A binder for this site had to satisfy two kinds of chemistry at once. The target, a type II toxin-antitoxin system PemK/MazF family toxin from Nocardia, presented a loop with exposed leucines and backbone polar groups, next to a helix that mixed small alanines with charged side chains. Burying the greasy parts meant also accommodating their polar neighbours.

Target sequence: MKRGEVWTCAPMRPSGEPMPGRRPVIVVSDTSVIDSPYRWLHVVPLHDSDPGHLLATKTAHGWANALEIHPVYRPWLTEAVGALTEHEAESLDARLRATVGL

Starting nanobody (VHH): QVQLQESGGGLVQAGGSLRLSCAASGSISGIIAEGWYRQAPGKEREFVAAILSGVARDYADSVKGRFTISRDNAKNTVYLQMNSLKPEDTAVYYCAVLTLGRLGKDYWGQGTQVTVSS

The two are predicted to dock like this:
């Protein structure tokens, strides 16, 4: 798993029962967190439709809204589906910095 | 309460240049992004260029290296310099500003036509 990869996120209850919200997400945690045993990652969900504002990034995998930075439980990331291109990743990174004031 | 007025559109031959302007009314706090979209007939609106937090600039792949976005803070005006224009750049160009005030609001201009003849 690397930063900028697209994964299927499949939320589950502690019982193993599926929860709503199965969708593709972009992994945006720092590489040091991804490579650690830490159980939580930050992701940006992908949507099928344009959110309609300048903090959204169009990708080959759908629309990323930089205002939607979510923590997810690492085992919910079940399958790698792809990765952002270099340009898509740069575009999202610039928006994430703008969103969080860095 | 931000009002946007676009100018600088028109007819130009392929290979030519245009500069679009977007003047915003007054100084406002809370601008997080400002930039340009375009929409060609029968196509969806597409992103062209943005200034993010007044610092970072981003461009669509189709215009990178040909278009340059800039801002004149004294005039509250955003510019799009369009060089090496192609017939595929023919569209209505819209200025947009995103503010994240209480209501999280997008502002849009009315659009300016750019037509690039072959």
């Amino acid at each position: 798993m690397k930063r900028g990869e697209v994964w299927t996120c499949a939320p589950m209850r502690p019982s193993g029962e599926p929860m709503p919200g199965r969708r593709p997400v972009i992994v945006v945690s720092d590489t040091s967190v991804i490579d650690s045993p830490y159980r939580w990652l930050h992701v940006v969900p992908l949507h099928d439709s344009d959110p309609g504002h300048l903090l959204a990034t169009k990708t080959a995998h759908g629309w990323a809204n930089a205002l939607e930075i979510h923590p997810v439980y690492r085992p919910w990331l079940t399958e790698a589906v792809g990765a952002l291109t270099e340009h898509e990743a740069e575009s999202l990174d610039a928006r994430l910095r703008a969103t969080v004031g860095l | 309460q931000v009002q946007l007025q676009e100018s600088g559109g028109g007819l130009v031959q392929a290979g030519g240049s245009l500069r679009l302007s977007c003047a915003a009314s007054g100084s406002i706090s809370g601008i997080i992004a400002e930039g340009w979209y375009r929409q060609a007939p029968g196509k969806e609106r597409e992103f062209v260029a943005a200034i993010l937090s007044g610092v970072a600039r981003d461009y669509a792949d189709s215009v990178k290296g040909r278009f340059t976005i800039s801002r004149d803070n004294a005039k509250n005006t955003v510019y799009l310099q369009m060089n090496s224009l192609k017939p595929e750049d023919t569209a209505v160009y819209y200025c947009a500003v995103l503010t994240l005030g209480r209501l999280g609001k997008d502002y849009w201009g009315q659009g300016t036509q750019v037509t690039v003849s072959s």

Residues are numbered sequentially along each chain, not by an antibody scheme. All structures and binding outcomes here were computational predictions, not measurements.

In the starting model, binder A33, Y37 and F47 gathered around target L54, while the binder's CDR3 lay against target H53, L55 and L67. CDR2 faced the helix, where binder D58 hydrogen-bonded to target S91 and formed a salt bridge with R95. This design was the first baseline, and each candidate was built from the baseline of the moment.

The first candidate carried L52→V, S53→G and D58→L, all in CDR2, and the baseline was predicted to be by far the better binder. No reliable complex emerged. Binder L52 had rested against target A94 and R95, and S53 against A98. Shrinking both while removing the charge of D58 plausibly left too little to hold the helix.

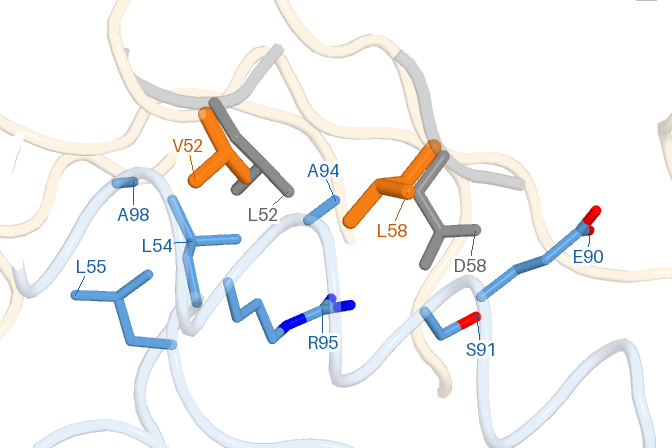
Binder D58→L and L52→V near target S91, A94 and R95, with old side chains in gray, new ones in orange and target residues in blue. Dashes in these pictures mark polar contacts in a single prediction; the description keeps to bonds found in a majority of the models.

With Y59→F in CDR2 and L98→R and D106→S in CDR3, the binder was expected to grip about as tightly as the baseline, which stayed. F59 lacked the backbone hydrogen bond that Y59 had made to target H87. R98 kept target H53 but lost L55, S106 only grazed H53, and binder L100 left target L67. The contacts did not explain why these losses cost so little.

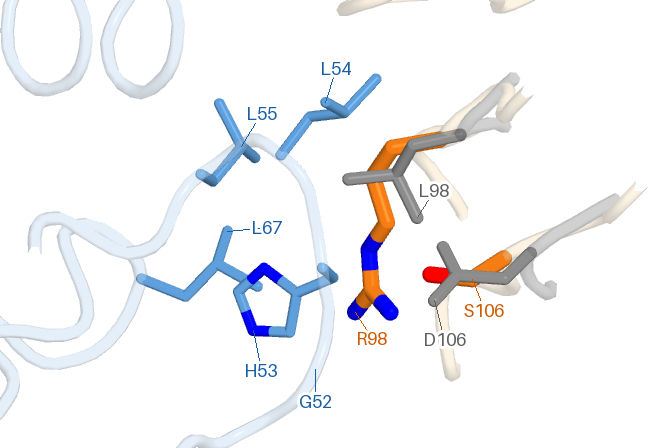
Binder L98→R and D106→S beside target H53, L55 and L67.

A50→S in CDR2 and L100→S in CDR3 made a much looser predicted binder, with no dependable placement on the target. Binder A50 had brushed target L54, and L100 had covered L67. Hydroxyl groups may have been poor partners for these leucines, though neither mutation was tested alone.

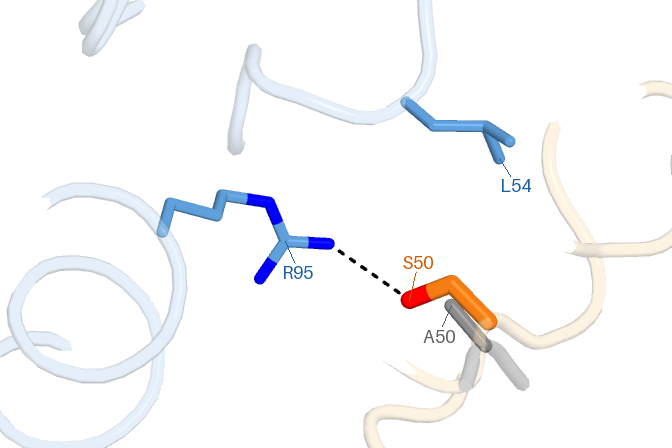
Binder A50→S near target L54 and R95.

When S53→N and A56→I in CDR2 were combined with D106→S in CDR3, the baseline was outperformed in the prediction. N53 kept its contact with target A98 and added a hydrogen bond to that residue's backbone. Where A56 had hardly reached target A94, isoleucine spread across A94, R97 and A98. S106 traded contact with target H53 for a hydrogen bond to the G52 backbone.

Elsewhere, binder E44 and K64 gained salt bridges with target K58 and E90, respectively, while binder I32 lost target A98 and Y59 lost its bond to H87. The credit could not be divided, and all three mutations were carried into the new baseline.

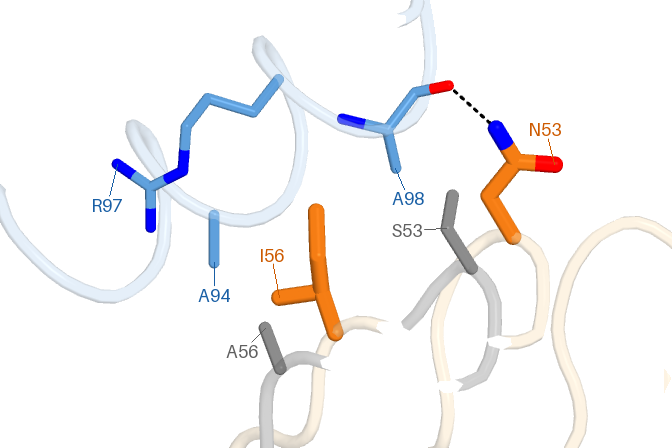
Binder A56→I and S53→N against target A94, R97 and A98.

Once A33→L in CDR1, L52→Y in CDR2 and L98→H in CDR3 were made, the modelled grip was far looser than the baseline's, and no convincing complex formed. The original residues had met target L54, the helix at A94 and R95, and the loop at H53 and L55, respectively. With all three regions changed together, the cause remained open.

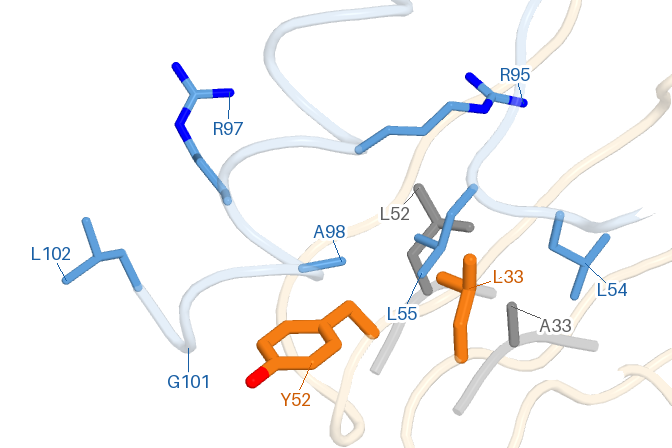
Binder L52→Y and A33→L among target L54, L55, R95 and A98.

The CDR2 pair L52→D and Y59→N likely made a much looser binder, which the model could not place with assurance. Binder Y59 had been only marginally in contact with target H87, so suspicion fell on position 52. Despite target R95 nearby, aspartate may have been a costly replacement for a leucine lying against A94.

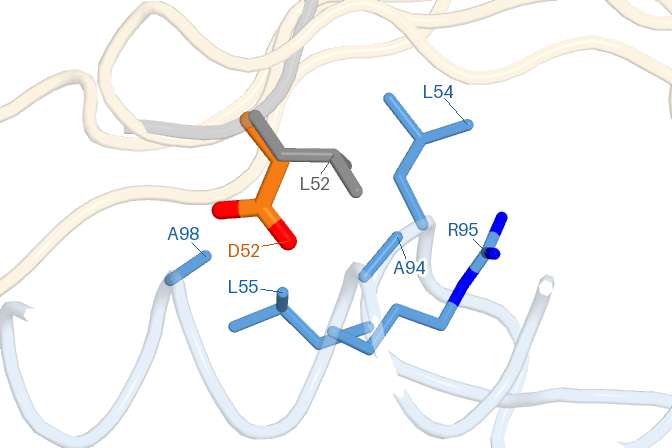
Binder L52→D near target A94 and R95, with the variant laid onto the earlier design's pose.

Against N53→Y in CDR2 with L98→F and L100→M in CDR3, the baseline remained much the better predicted binder. No trustworthy arrangement was found. Tyrosine removed the amide bonded to the backbone of target A98, while the other mutations reshaped the surface facing target H53, L55 and L67. Crowding by the new rings was one possible reason.

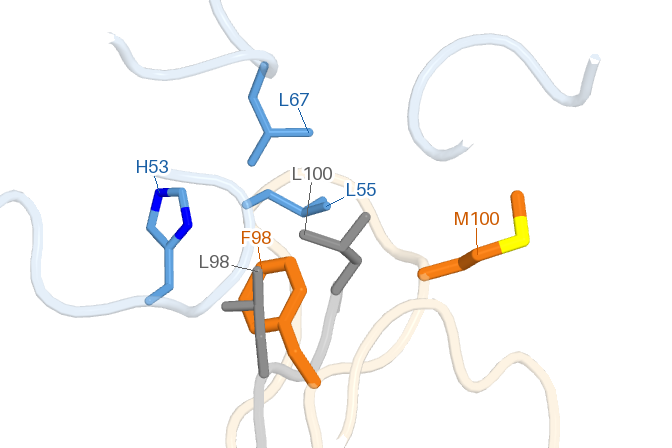
Binder L98→F and L100→M beside target H53, L55 and L67.

After I32→M in CDR1 and I56→S in CDR2, the computed grip was about as tight as before, and the baseline was retained. Methionine lay against target L55 as isoleucine had. S56 gave up the broad contact with target A94, R97 and A98 but hydrogen-bonded to the A94 backbone, which suggested that a polar bond could stand in for nonpolar coverage here.

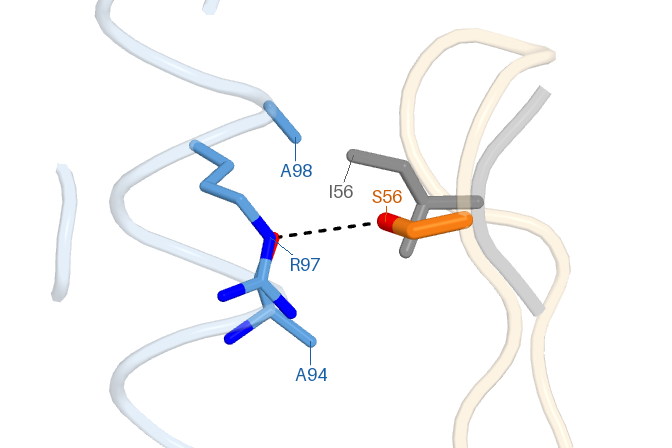
Binder I56→S beside target A94, R97 and A98.

A33→L in CDR1 with S106→T in CDR3 gave a far looser predicted binder and no credible complex. Binder A33 had sat against target L54, and S106 had bonded to the G52 backbone. Threonine retained a hydroxyl, so the likelier trouble was a leucine in a space suited to a methyl group.

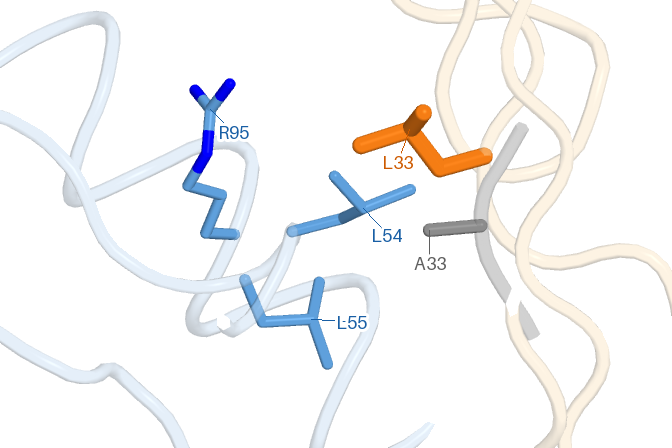
Binder A33→L near target L54, L55 and R95.

When A33→F in CDR1 was paired with D58→W in CDR2, the baseline was predicted to bind far better. The candidate found no reliable position. Phenylalanine added still more bulk beside target L54, and tryptophan removed the carboxylate that had engaged S91 and R95. Either could have been enough.

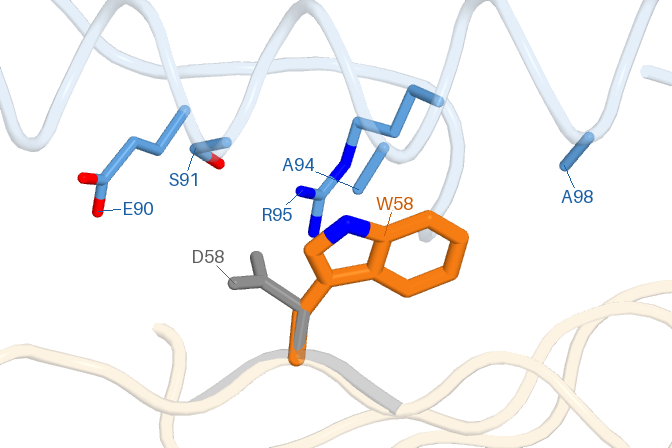
Binder D58→W near target S91 and R95, with the variant laid onto the earlier design's pose.

With N53→D in CDR2 and L98→V in CDR3, the binder was expected to hold the target more loosely than the baseline. D53 still touched target A98 but lost the backbone hydrogen bond, consistent with aspartate lacking asparagine's donor group. V98 kept target H53 and exchanged L55 for L54. Binder A33 picked up target L55, but I32 lost it, I56 lost A98, and the E44 salt bridge disappeared.

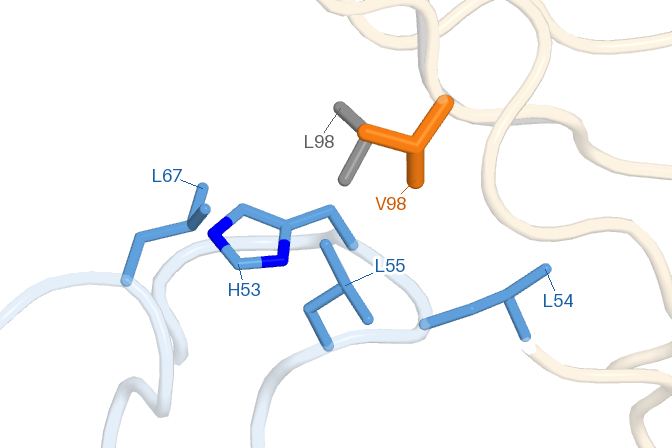
Binder L98→V beside target H53, L54 and L55.

L52→Y in CDR2 with S106→N in CDR3 likely made the binder tighter than the baseline. Leucine had engaged only the helix, at target A94 and R95. Tyrosine spanned loop and helix, lying against target L54, L55, R95 and A98 and hydrogen-bonding to R95 and the L54 backbone. N106 kept the bond to the target G52 backbone, added one to the L54 backbone and rested against H53. Binder L98 also gained target L54.

Both mutations entered the baseline. Since L52→Y had appeared earlier in a much poorer candidate, that result probably reflected its companions, A33→L and L98→H.

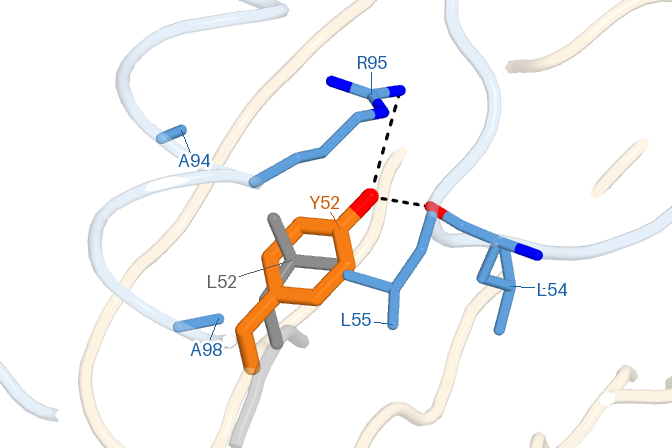
Binder L52→Y among target L54, L55, R95 and A98.

When Y52→L in CDR2 was combined with L98→H in CDR3, the baseline was the better predicted binder. L52 retreated to target A94 and R95, without tyrosine's hydrogen bonds, and H98 held target H53 but neither neighbouring leucine. Binder A33 gained target L55, yet L100 left L67, and N106 and D61 lost hydrogen bonds to L54 and H87, respectively. Thinner coverage of the target loop was a plausible cause.

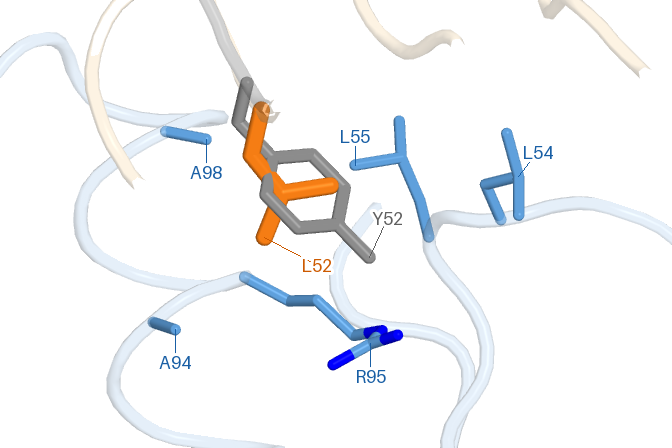
Binder Y52→L near target L54, A94 and R95.

Once A50→V and Y52→S in CDR2 and A96→S in CDR3 were made, the modelled grip was looser than the baseline's. V50 made fuller contact with target L54, while S96, like the alanine, only skimmed it. S52 scarcely reached target A98, and binder N53 lost its bond to that residue's backbone. The extra contact from valine apparently could not replace the tyrosine's span.

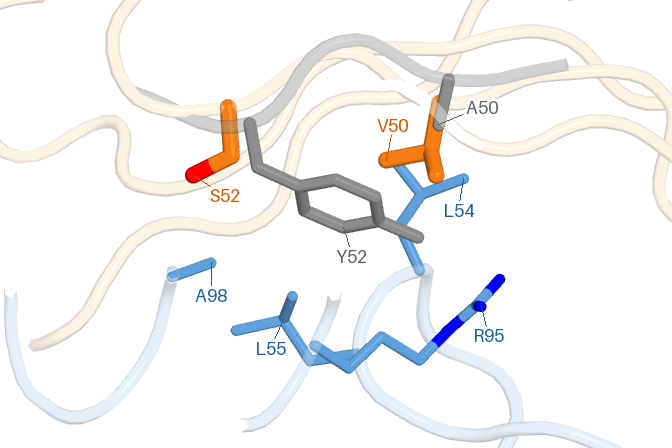
Binder Y52→S and A50→V near target L54, L55, R95 and A98.

G35→R in CDR1 with D58→S in CDR2 produced a much looser predicted binder with no well-defined complex. Binder G35 had lain at the edge of target L54, where a long, charged arginine may have had no room. Serine, meanwhile, could not preserve the salt bridge to target R95.

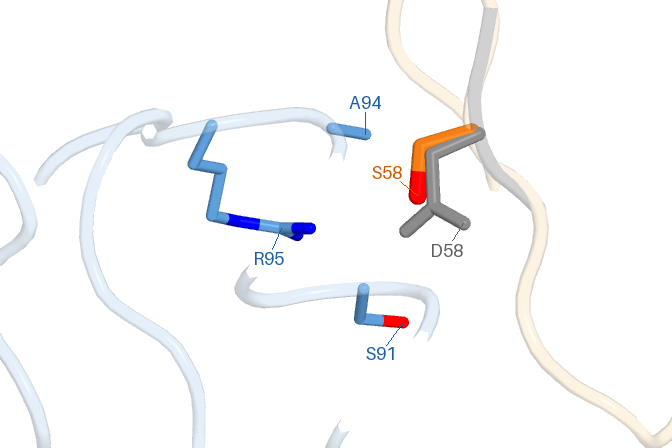
Binder D58→S near target S91, A94 and R95, with the variant laid onto the earlier design's pose.

Faced with Y52→F and N53→L in CDR2 and L98→I in CDR3, the baseline was by far the better binder in the model. F52 covered the same target residues as tyrosine, plus A94, but lacked its hydrogen bonds. L53 likewise touched target A98 without bonding to it. I98 lost target L54, as did the hydrogen bond from binder N106. With so much nonpolar contact preserved, the result suggested that the polar bonds mattered, although none was isolated.

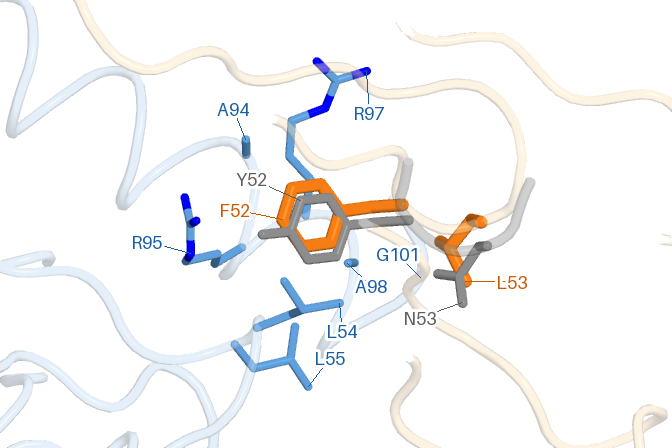
Binder Y52→F and N53→L among target L54, L55, R95 and A98.

With I56→Q in CDR2 and V97→Y in CDR3, the expected grip was far looser than the baseline's. Q56 retained target A94 but lost R97 and A98. Binder V97 had grazed target L54, whereas tyrosine found no stable partner, and both L98 and N106 lost interactions with L54. Because serine had been tolerated at position 56, disturbance of CDR3 by the tyrosine was a reasonable, unproven explanation.

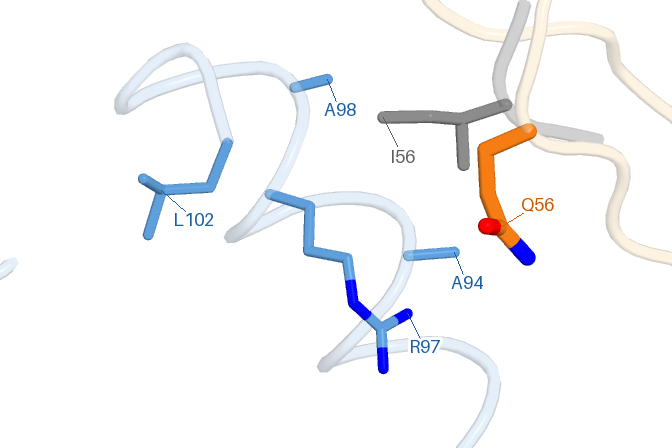
Binder I56→Q beside target A94, R97 and A98.

Y52→E and D58→E in CDR2 with L98→F in CDR3 likely made a far looser binder, and the model settled on no convincing complex. E52 replaced the ring that had covered target L54 and L55 with a charge, and F98 enlarged another partner of those leucines. E58 kept its charge, but its extra length may have misaligned it with target S91 and R95.

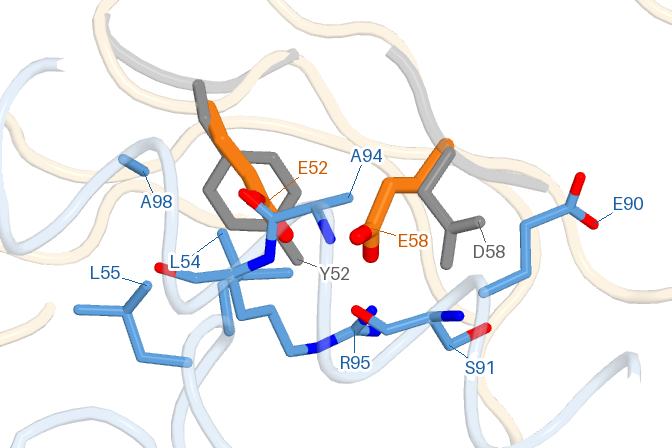
Binder Y52→E and D58→E near target L54, S91 and R95, with the variant laid onto the earlier design's pose.

When Y52→W and D58→E in CDR2 were joined by N106→D in CDR3, the baseline was again predicted to bind far better. No dependable structure resulted. Tryptophan lacked the hydroxyl suited to target R95 and the L54 backbone, E58 lengthened the partner of S91 and R95, and D106 lacked the donor that asparagine could offer the backbone at target G52 and L54. Their separate costs could not be judged.

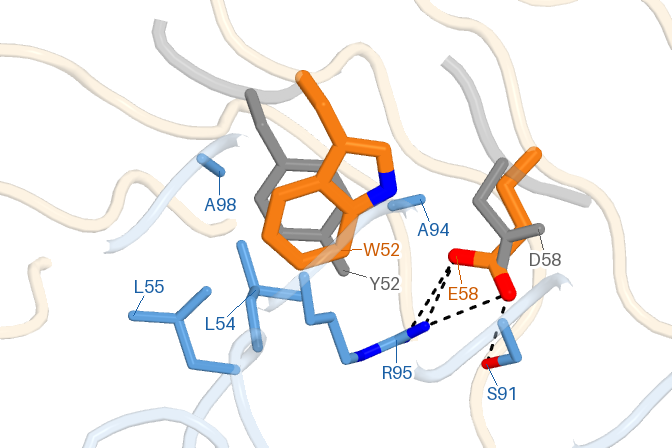
Binder Y52→W and D58→E among target L54, L55, S91 and R95.

The best design overall came from the twelfth candidate and differed from the start by L52→Y, S53→N, A56→I and D106→N, the last reached by way of serine. It was predicted to bind far better than the starting nanobody, with moderate confidence in the modelled interface.

Final sequence: QVQLQESGGGLVQAGGSLRLSCAASGSISGIIAEGWYRQAPGKEREFVAAIYNGVIRDYADSVKGRFTISRDNAKNTVYLQMNSLKPEDTAVYYCAVLTLGRLGKNYWGQGTQVTVSS

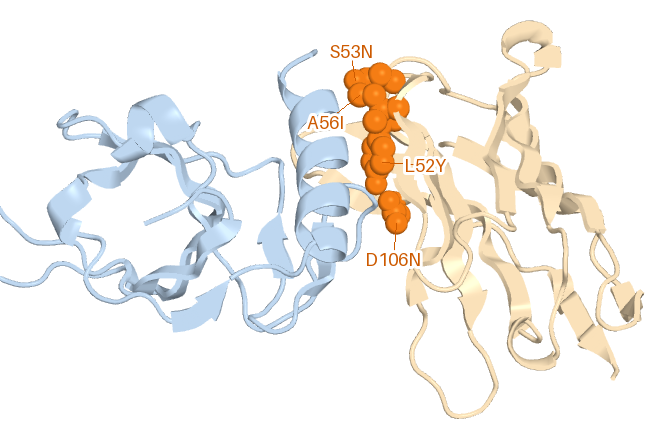
The whole final complex, with the target in pale blue, the binder in pale orange and side chains that differ from the start as orange spheres.

Around the target loop, the predictions favored a close nonpolar fit: binder A33, Y37 and F47 around target L54, L98 across H53, L54 and L55, and L100 at L67. They also favored polar groups that could reach the target's backbone, with binder Y37 bonding to H53 and N106 to G52 and L54. Tyrosine at binder position 52 suited both needs, joining loop to helix through its ring and hydroxyl.

Along the helix, the favored binder residues were N53 at the backbone of target A98 and D58 at S91 and R95, with framework D61 and K64 meeting target H87 and E90. Binder positions 32 and 56 allowed some latitude, accepting methionine and serine together. The predictions argued against bulk at binder positions 33 and 35, large aromatic rings at 97 and 98, acids at 52, and any replacement of D58. Because the mutations always came in groups, these were tendencies, and the broadest was to cover the target's leucines while keeping hydrogen-bond partners for the backbone beside them.